# Designing a Minibinder Against RecB Recombinase

The target is the recombinase RecB from Thermoprotei, and the sequence shown may be only one domain of it.

Target sequence: MGSRRGFWTETLAFHILESLGFEVVSYRHRVVREGVEVAEVDAIARKGGELYAVEVKSGRVSTTDVRQALANAQLVGAKPLIVARGFADKSAEVYARELGVEVVLLPDYFHFVSTEELERLVENALVEALSRLLNVSIDGLNEEELEAIKVIAVSRDAGEASTRLGLDGKGFSQLISSLREKGVLSESGPFEKLRLQARVFLLLKKLLDPL

Starting binder, a 70-residue minibinder: SNYEEELERILKILVKAAIKIKKVKENGVSQEAINKVLDDVKEDAKPFSPRIQRFIMRTVIRVIKKHLLN

Every structure and every effect on binding described here is computed, judged by how a structure prediction model rates the interface, and none has been measured.

## The middle of helix 1 and the end of helix 3

The first step applies K12E/H67N to the starting design, and the pair is predicted to strengthen binding. In helix 1, Lys12 only hovers near the target's Leu207, whereas Glu12 settles against it. In helix 3, Asn67 keeps what His67 had: a hydrogen bond to the target's Ser131 and contact with its Leu134. Elsewhere, the binder's Glu4 and Glu8 gain salt bridges to the target's Arg199. Removing a positive charge from this basic patch may help, though the pair doesn't show which mutation matters. Both are kept, and this design becomes the baseline.

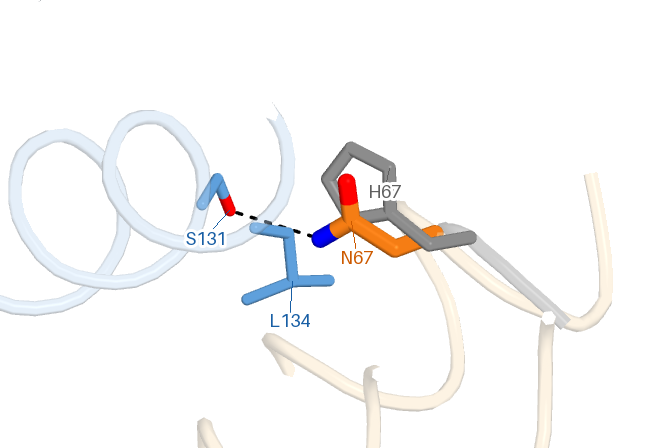
H67N, with the old side chain in gray, the new one in orange and the target's Ser131 and Leu134 in blue. The close-ups each come from a single predicted structure, whose polar contacts are dashed; the text goes by what most predictions agree on, which may be fewer bonds.

## The N-terminal loop

The next step tries N2Y/E12K, which returns position 12 to lysine. The modelled interaction gets weaker, so the baseline stays. In the loop before helix 1, Tyr2 gains contact with the target's Tyr27, which Asn2 only approaches. Lys12 still touches Leu207, but the salt bridges from Glu4 and Glu8 to Arg199 disappear. A likely reason is that Lys12 puts positive charge back beside a basic patch.

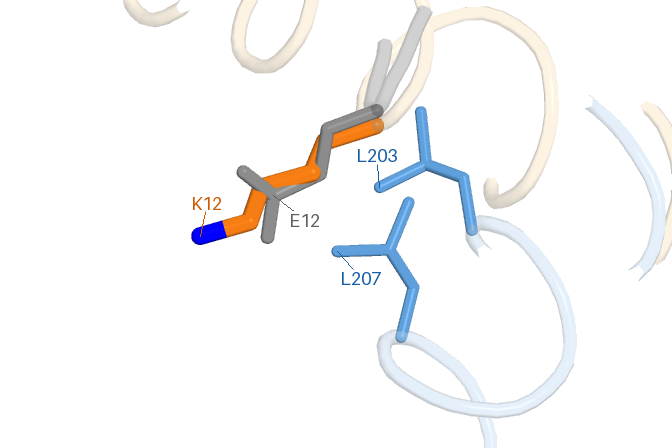
E12K, with the target's Leu203 and Leu207.

N2Y is then tested alone, and it is predicted to be tolerated, scoring level with the baseline, which is unchanged. This time Tyr2 finds no steady partner on the target. Leu11 loses its contact with Arg199, while Ile21 gains one with the target's Leu134. Since N2Y costs nothing by itself, the previous loss probably comes from E12K.

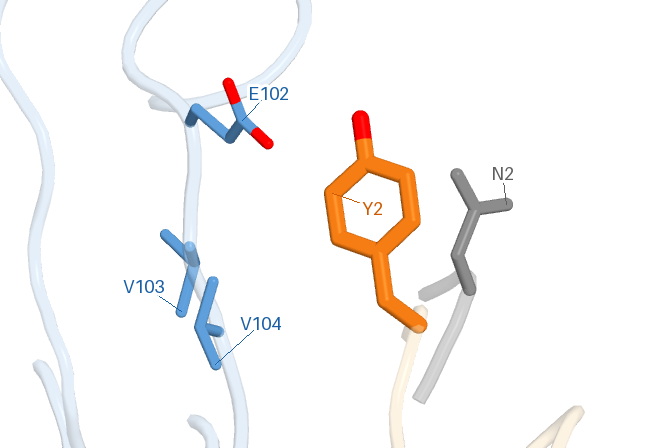
N2Y, with the old binder laid onto the new pose and the target's Glu102, Val103 and Val104.

## Helix 3 beside Glu123, and the other helices

T59V, in helix 3, leaves the prediction essentially where it was, and the baseline stands. Thr59 sits loosely near the target's Glu123, Leu126, Val127 and Leu130; Val59 makes firmer contact, but only with Glu123. Glu4 loses its salt bridge to Arg199 and Leu11 its contact there, so losing the Glu4 bridge need not be costly when the one from Glu8 remains.

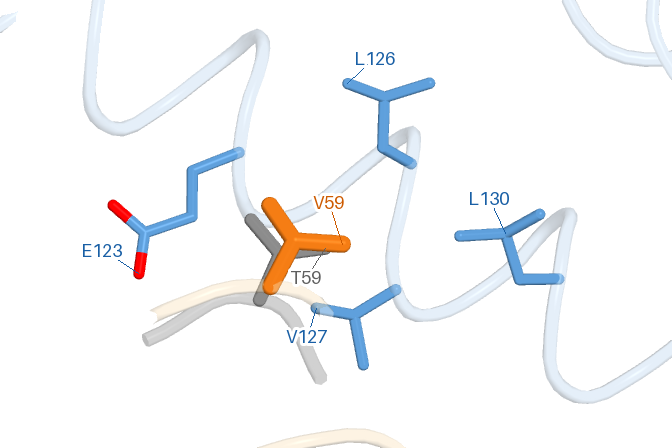
T59V, with the target's Glu123, Leu126, Val127 and Leu130.

With E4Y, near the start of helix 1, the design scores below the baseline and is set aside. Glu4 forms a salt bridge with Arg199; Tyr4 turns to the target's Glu18 instead, with a hydrogen bond and side-chain contact. Glu8 also loses its salt bridge to Arg199 and its contact with Leu203. Tyrosine has no negative charge to offer Arg199, which plausibly explains the loss.

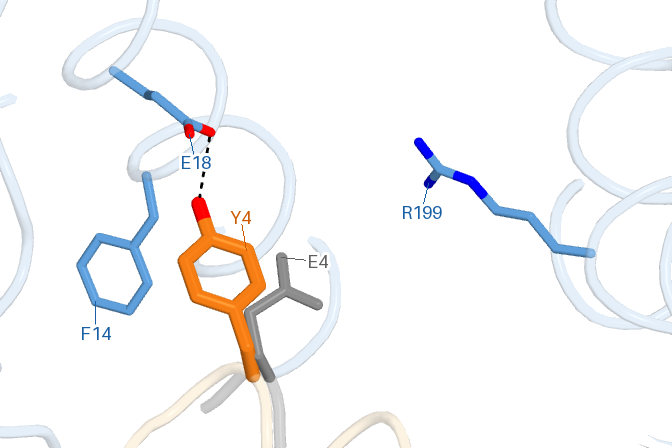
E4Y, with the target's Phe14, Glu18 and Arg199.

N35D falls in helix 2, and binding is predicted to hold steady, with no change of baseline. Neither Asn35 nor Asp35 has a steady contact with the target, so there is little for the mutation to disturb directly. The small shifts elsewhere, such as Leu11 leaving Arg199, make no visible difference to the prediction.

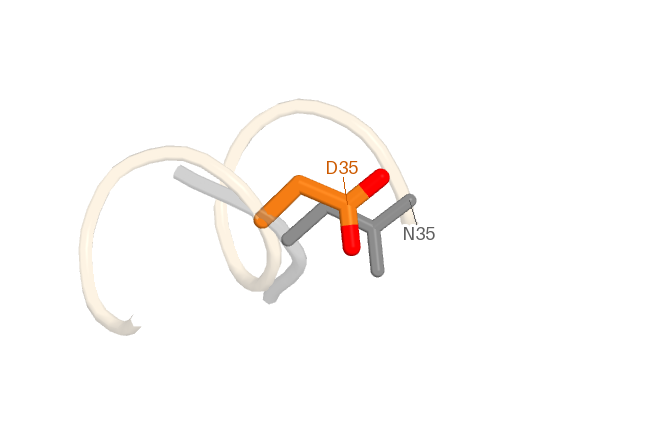
N35D, with no target residue close enough to be drawn.

## The aromatic patch at the start of helix 1

L7F/E12K is predicted to weaken binding, and the baseline remains. On helix 1, Leu7 touches the target's Phe7, and the binder's new Phe7 touches both that residue and the target's Trp8. Lys12 keeps contact with Leu207, yet the salt bridges from Glu4 and Glu8 to Arg199 are lost again. The returning positive charge is again a reasonable suspect, but this pair alone cannot say what L7F contributes.

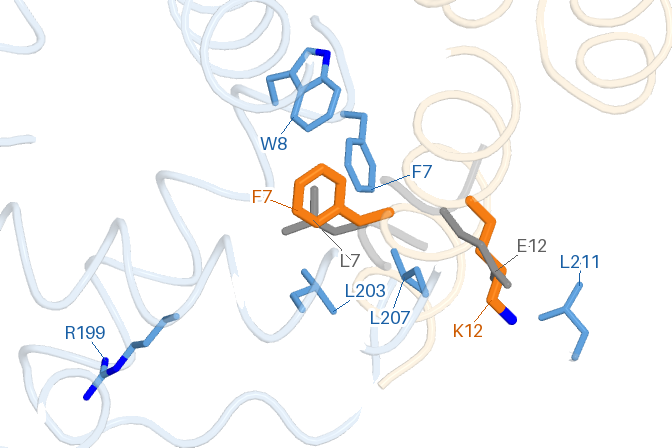
L7F/E12K, with the target's Phe7, Trp8, Arg199, Leu203, Leu207 and Leu211.

Y3L/R62Q joins a change at the start of helix 1 to one in helix 3; together they match the baseline, which is kept. Tyr3 lies against the target's Phe14 and Tyr27, while Leu3 shifts to His111. Arg62 has a salt bridge with Glu123 and a hydrogen bond to Asn124; Gln62, being uncharged, keeps only the contact with Val127. Glu12 gains a salt bridge to the target's Lys206, which may offset some of this, but the separate effects stay hidden.

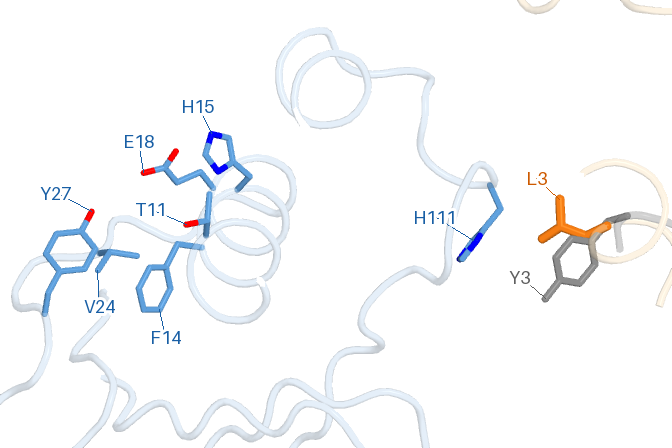
Y3L, with the target's Thr11, Phe14, His15, Glu18, Val24, Tyr27 and His111.

## Where helices 1 and 3 meet Leu126 and Leu130

E12K/T59I brings a predicted loss, leaving the baseline in place. Ile59 gains firm contact with Glu123, Leu126 and Val127, more than Thr59 had. Against that, Leu14 gives up Leu126, and Glu8 loses its salt bridge to Arg199. Extra greasy contact at position 59 evidently doesn't rescue the pair, and E12K fits the earlier pattern, although T59I is never isolated.

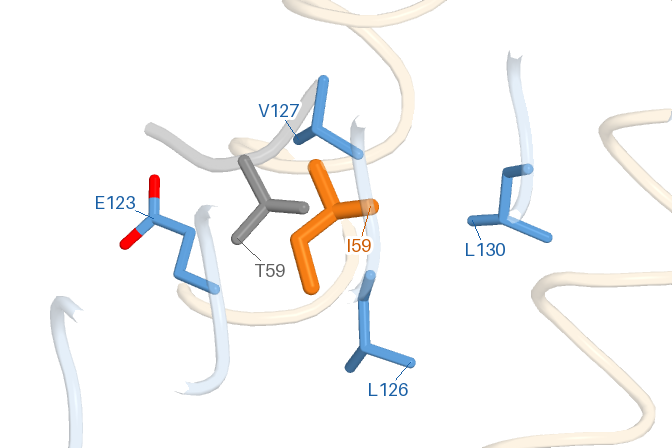
T59I, with the target's Glu123, Leu126, Val127 and Leu130.

L14F/R58V makes the modelled interaction weaker, and neither mutation is adopted. Phe14 on helix 1 keeps the contacts of Leu14, with Leu126 and Leu130. On helix 3, Arg58 holds salt bridges to the target's Glu119 and Glu123, whereas Val58 barely reaches Glu123. Losing that positive charge beside two acids is a plausible cause, but the salt bridges from Glu4 and Glu8 to Arg199 vanish too, and the two mutations are not separated.

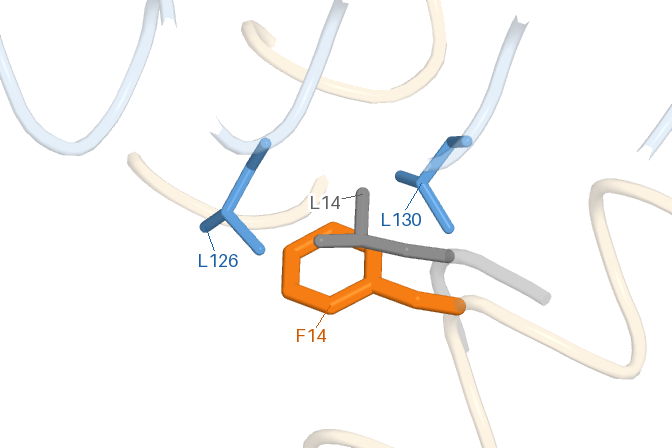
L14F, with the target's Leu126 and Leu130.

L14Y/N67R is predicted to be severely damaging, and the baseline holds. Before the change, Leu14 rests on Leu126 and Leu130, and Asn67 bonds to Ser131 and touches Leu134. Afterward the model cannot place either new side chain reliably, so the contacts explain nothing, and the blame cannot be divided between the two.

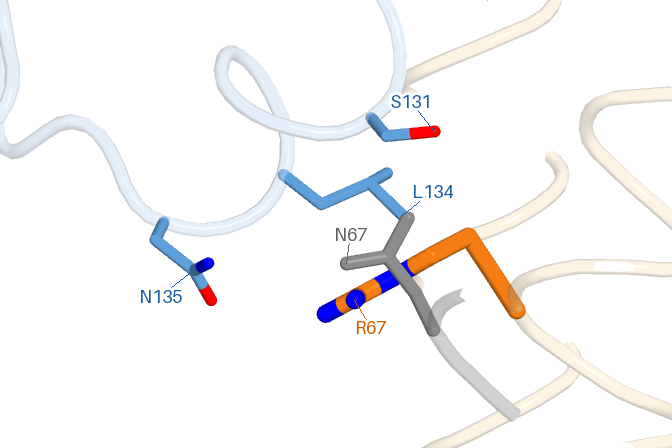
N67R, with the target's Ser131, Leu134 and Asn135.

R62K, on helix 3, is predicted to be tolerated, and the baseline is not replaced. Lys62 preserves the salt bridge with Glu123 and the contact with Val127, losing only the hydrogen bond to Asn124. Keeping the positive charge probably accounts for the even result.

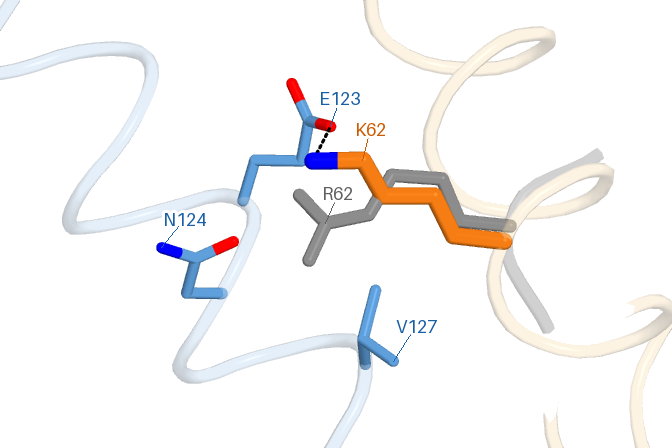
R62K, with the target's Glu123, Asn124 and Val127.

## Helix 1 over Trp8, and the start of helix 3

L7F, now without a partner, gives a large predicted gain and becomes the new baseline. Leu7 touches only the target's Phe7; the binder's Phe7 instead reaches Trp8, Leu196 and Arg199. A larger, aromatic side chain appears to suit this mixed patch better. The earlier pairing with E12K scored below its baseline, so lysine at 12 seems to have masked this benefit.

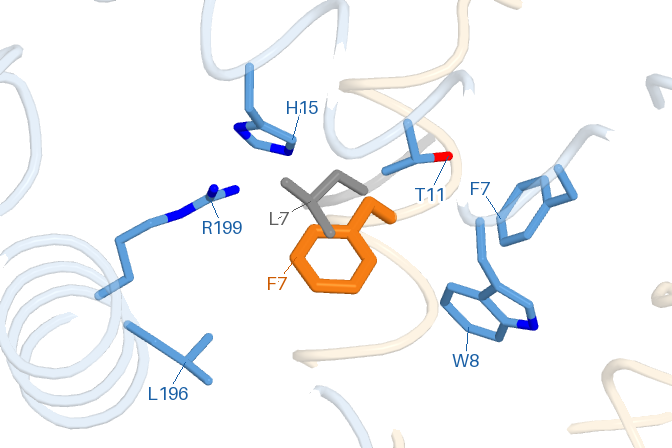
L7F, with the target's Phe7, Trp8, Thr11, His15, Leu196 and Arg199.

E12K/T59V, tried on this new baseline, is predicted to be strongly damaging and is rejected. Glu12 touches Leu203 and forms a salt bridge with Lys206; Lys12 touches Leu207 instead. Glu4 and Glu8 lose Arg199, and the binder's Phe7 loses Leu196. Val59 again contacts Glu123. Because T59V was harmless alone on the earlier baseline, like charges around Lys12 are the likelier problem.

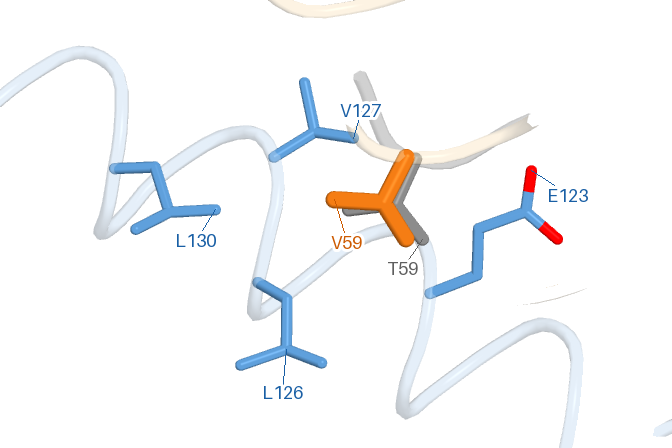
T59V, with the target's Glu123, Leu126, Val127 and Leu130.

I52R, near the start of helix 3, is predicted to be neutral, so the baseline stays as it is. Ile52 has no steady contact, while Arg52 reaches the target's Phe110. Arg51 also gains a hydrogen bond to the backbone of Val113, but Glu4 comes close to Asp108, a like charge. The contacts don't show why the new ones bring no gain.

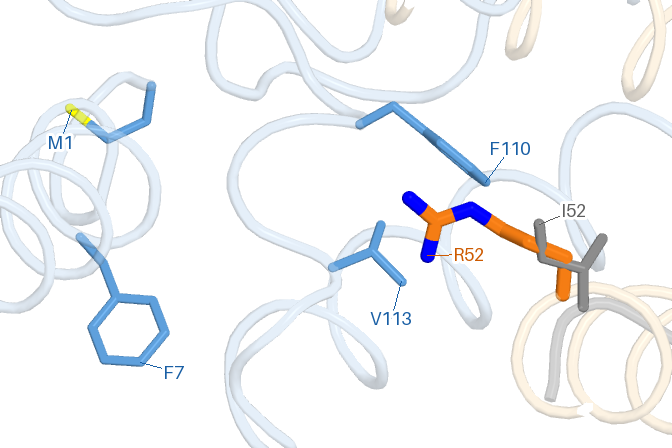
I52R, with the target's Met1, Phe7, Phe110 and Val113.

The overall best is therefore the design carrying L7F, K12E and H67N, with a large predicted gain over the start.

Final binder: SNYEEEFERILEILVKAAIKIKKVKENGVSQEAINKVLDDVKEDAKPFSPRIQRFIMRTVIRVIKKNLLN

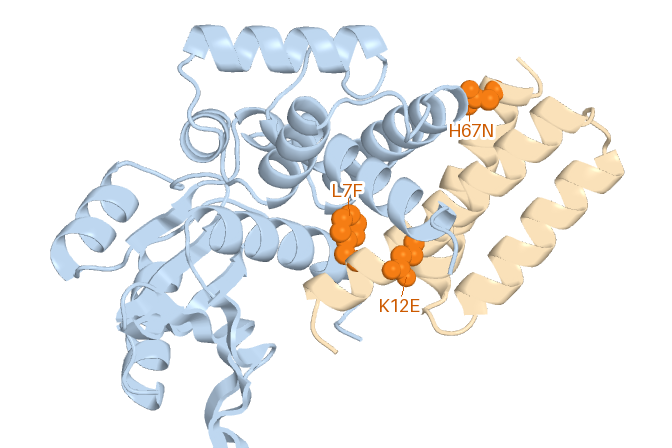
The whole final complex, with the target in pale blue, the binder in pale orange and the side chains that differ from the start as orange spheres.

## What this target wants from a binder

The predictions favor a helix 1 that combines a greasy face with acidic side chains. Position 7 wants a large aromatic: phenylalanine meets Trp8, Leu196 and Arg199. Leu11, Leu14, Val15 and Ile19 line the neighboring greasy surface. Glu4, Glu8 and Glu12 answer Arg199 and Lys206. Lysine at 12 is best avoided, since every step that restores it scores worse, though always with a companion mutation. Glu8 is never mutated, but its salt bridge is missing from every weakened design whose contacts can be read.

On helix 3, the need is for positive charge facing the target's acids, beside greasy residues such as Phe55 and Val63. Arg51 and Arg58 pair with Glu119, and Arg58 also with Glu123; replacing Arg58 with valine looks risky, though it was tested only alongside L14F. Position 62 is more forgiving: lysine is tolerated, and so is glutamine when paired with Y3L. Asn67 keeps the bond to Ser131, but its own share of the gain is unknown. Tyrosine at 14 together with arginine at 67 is a combination to avoid.

Positions 2, 35 and 52 accept the changes tried without predicted gain, as does 59 with valine. New contacts there are no promise of stronger binding; the predictions favor putting effort into the aromatic patch and matching charges.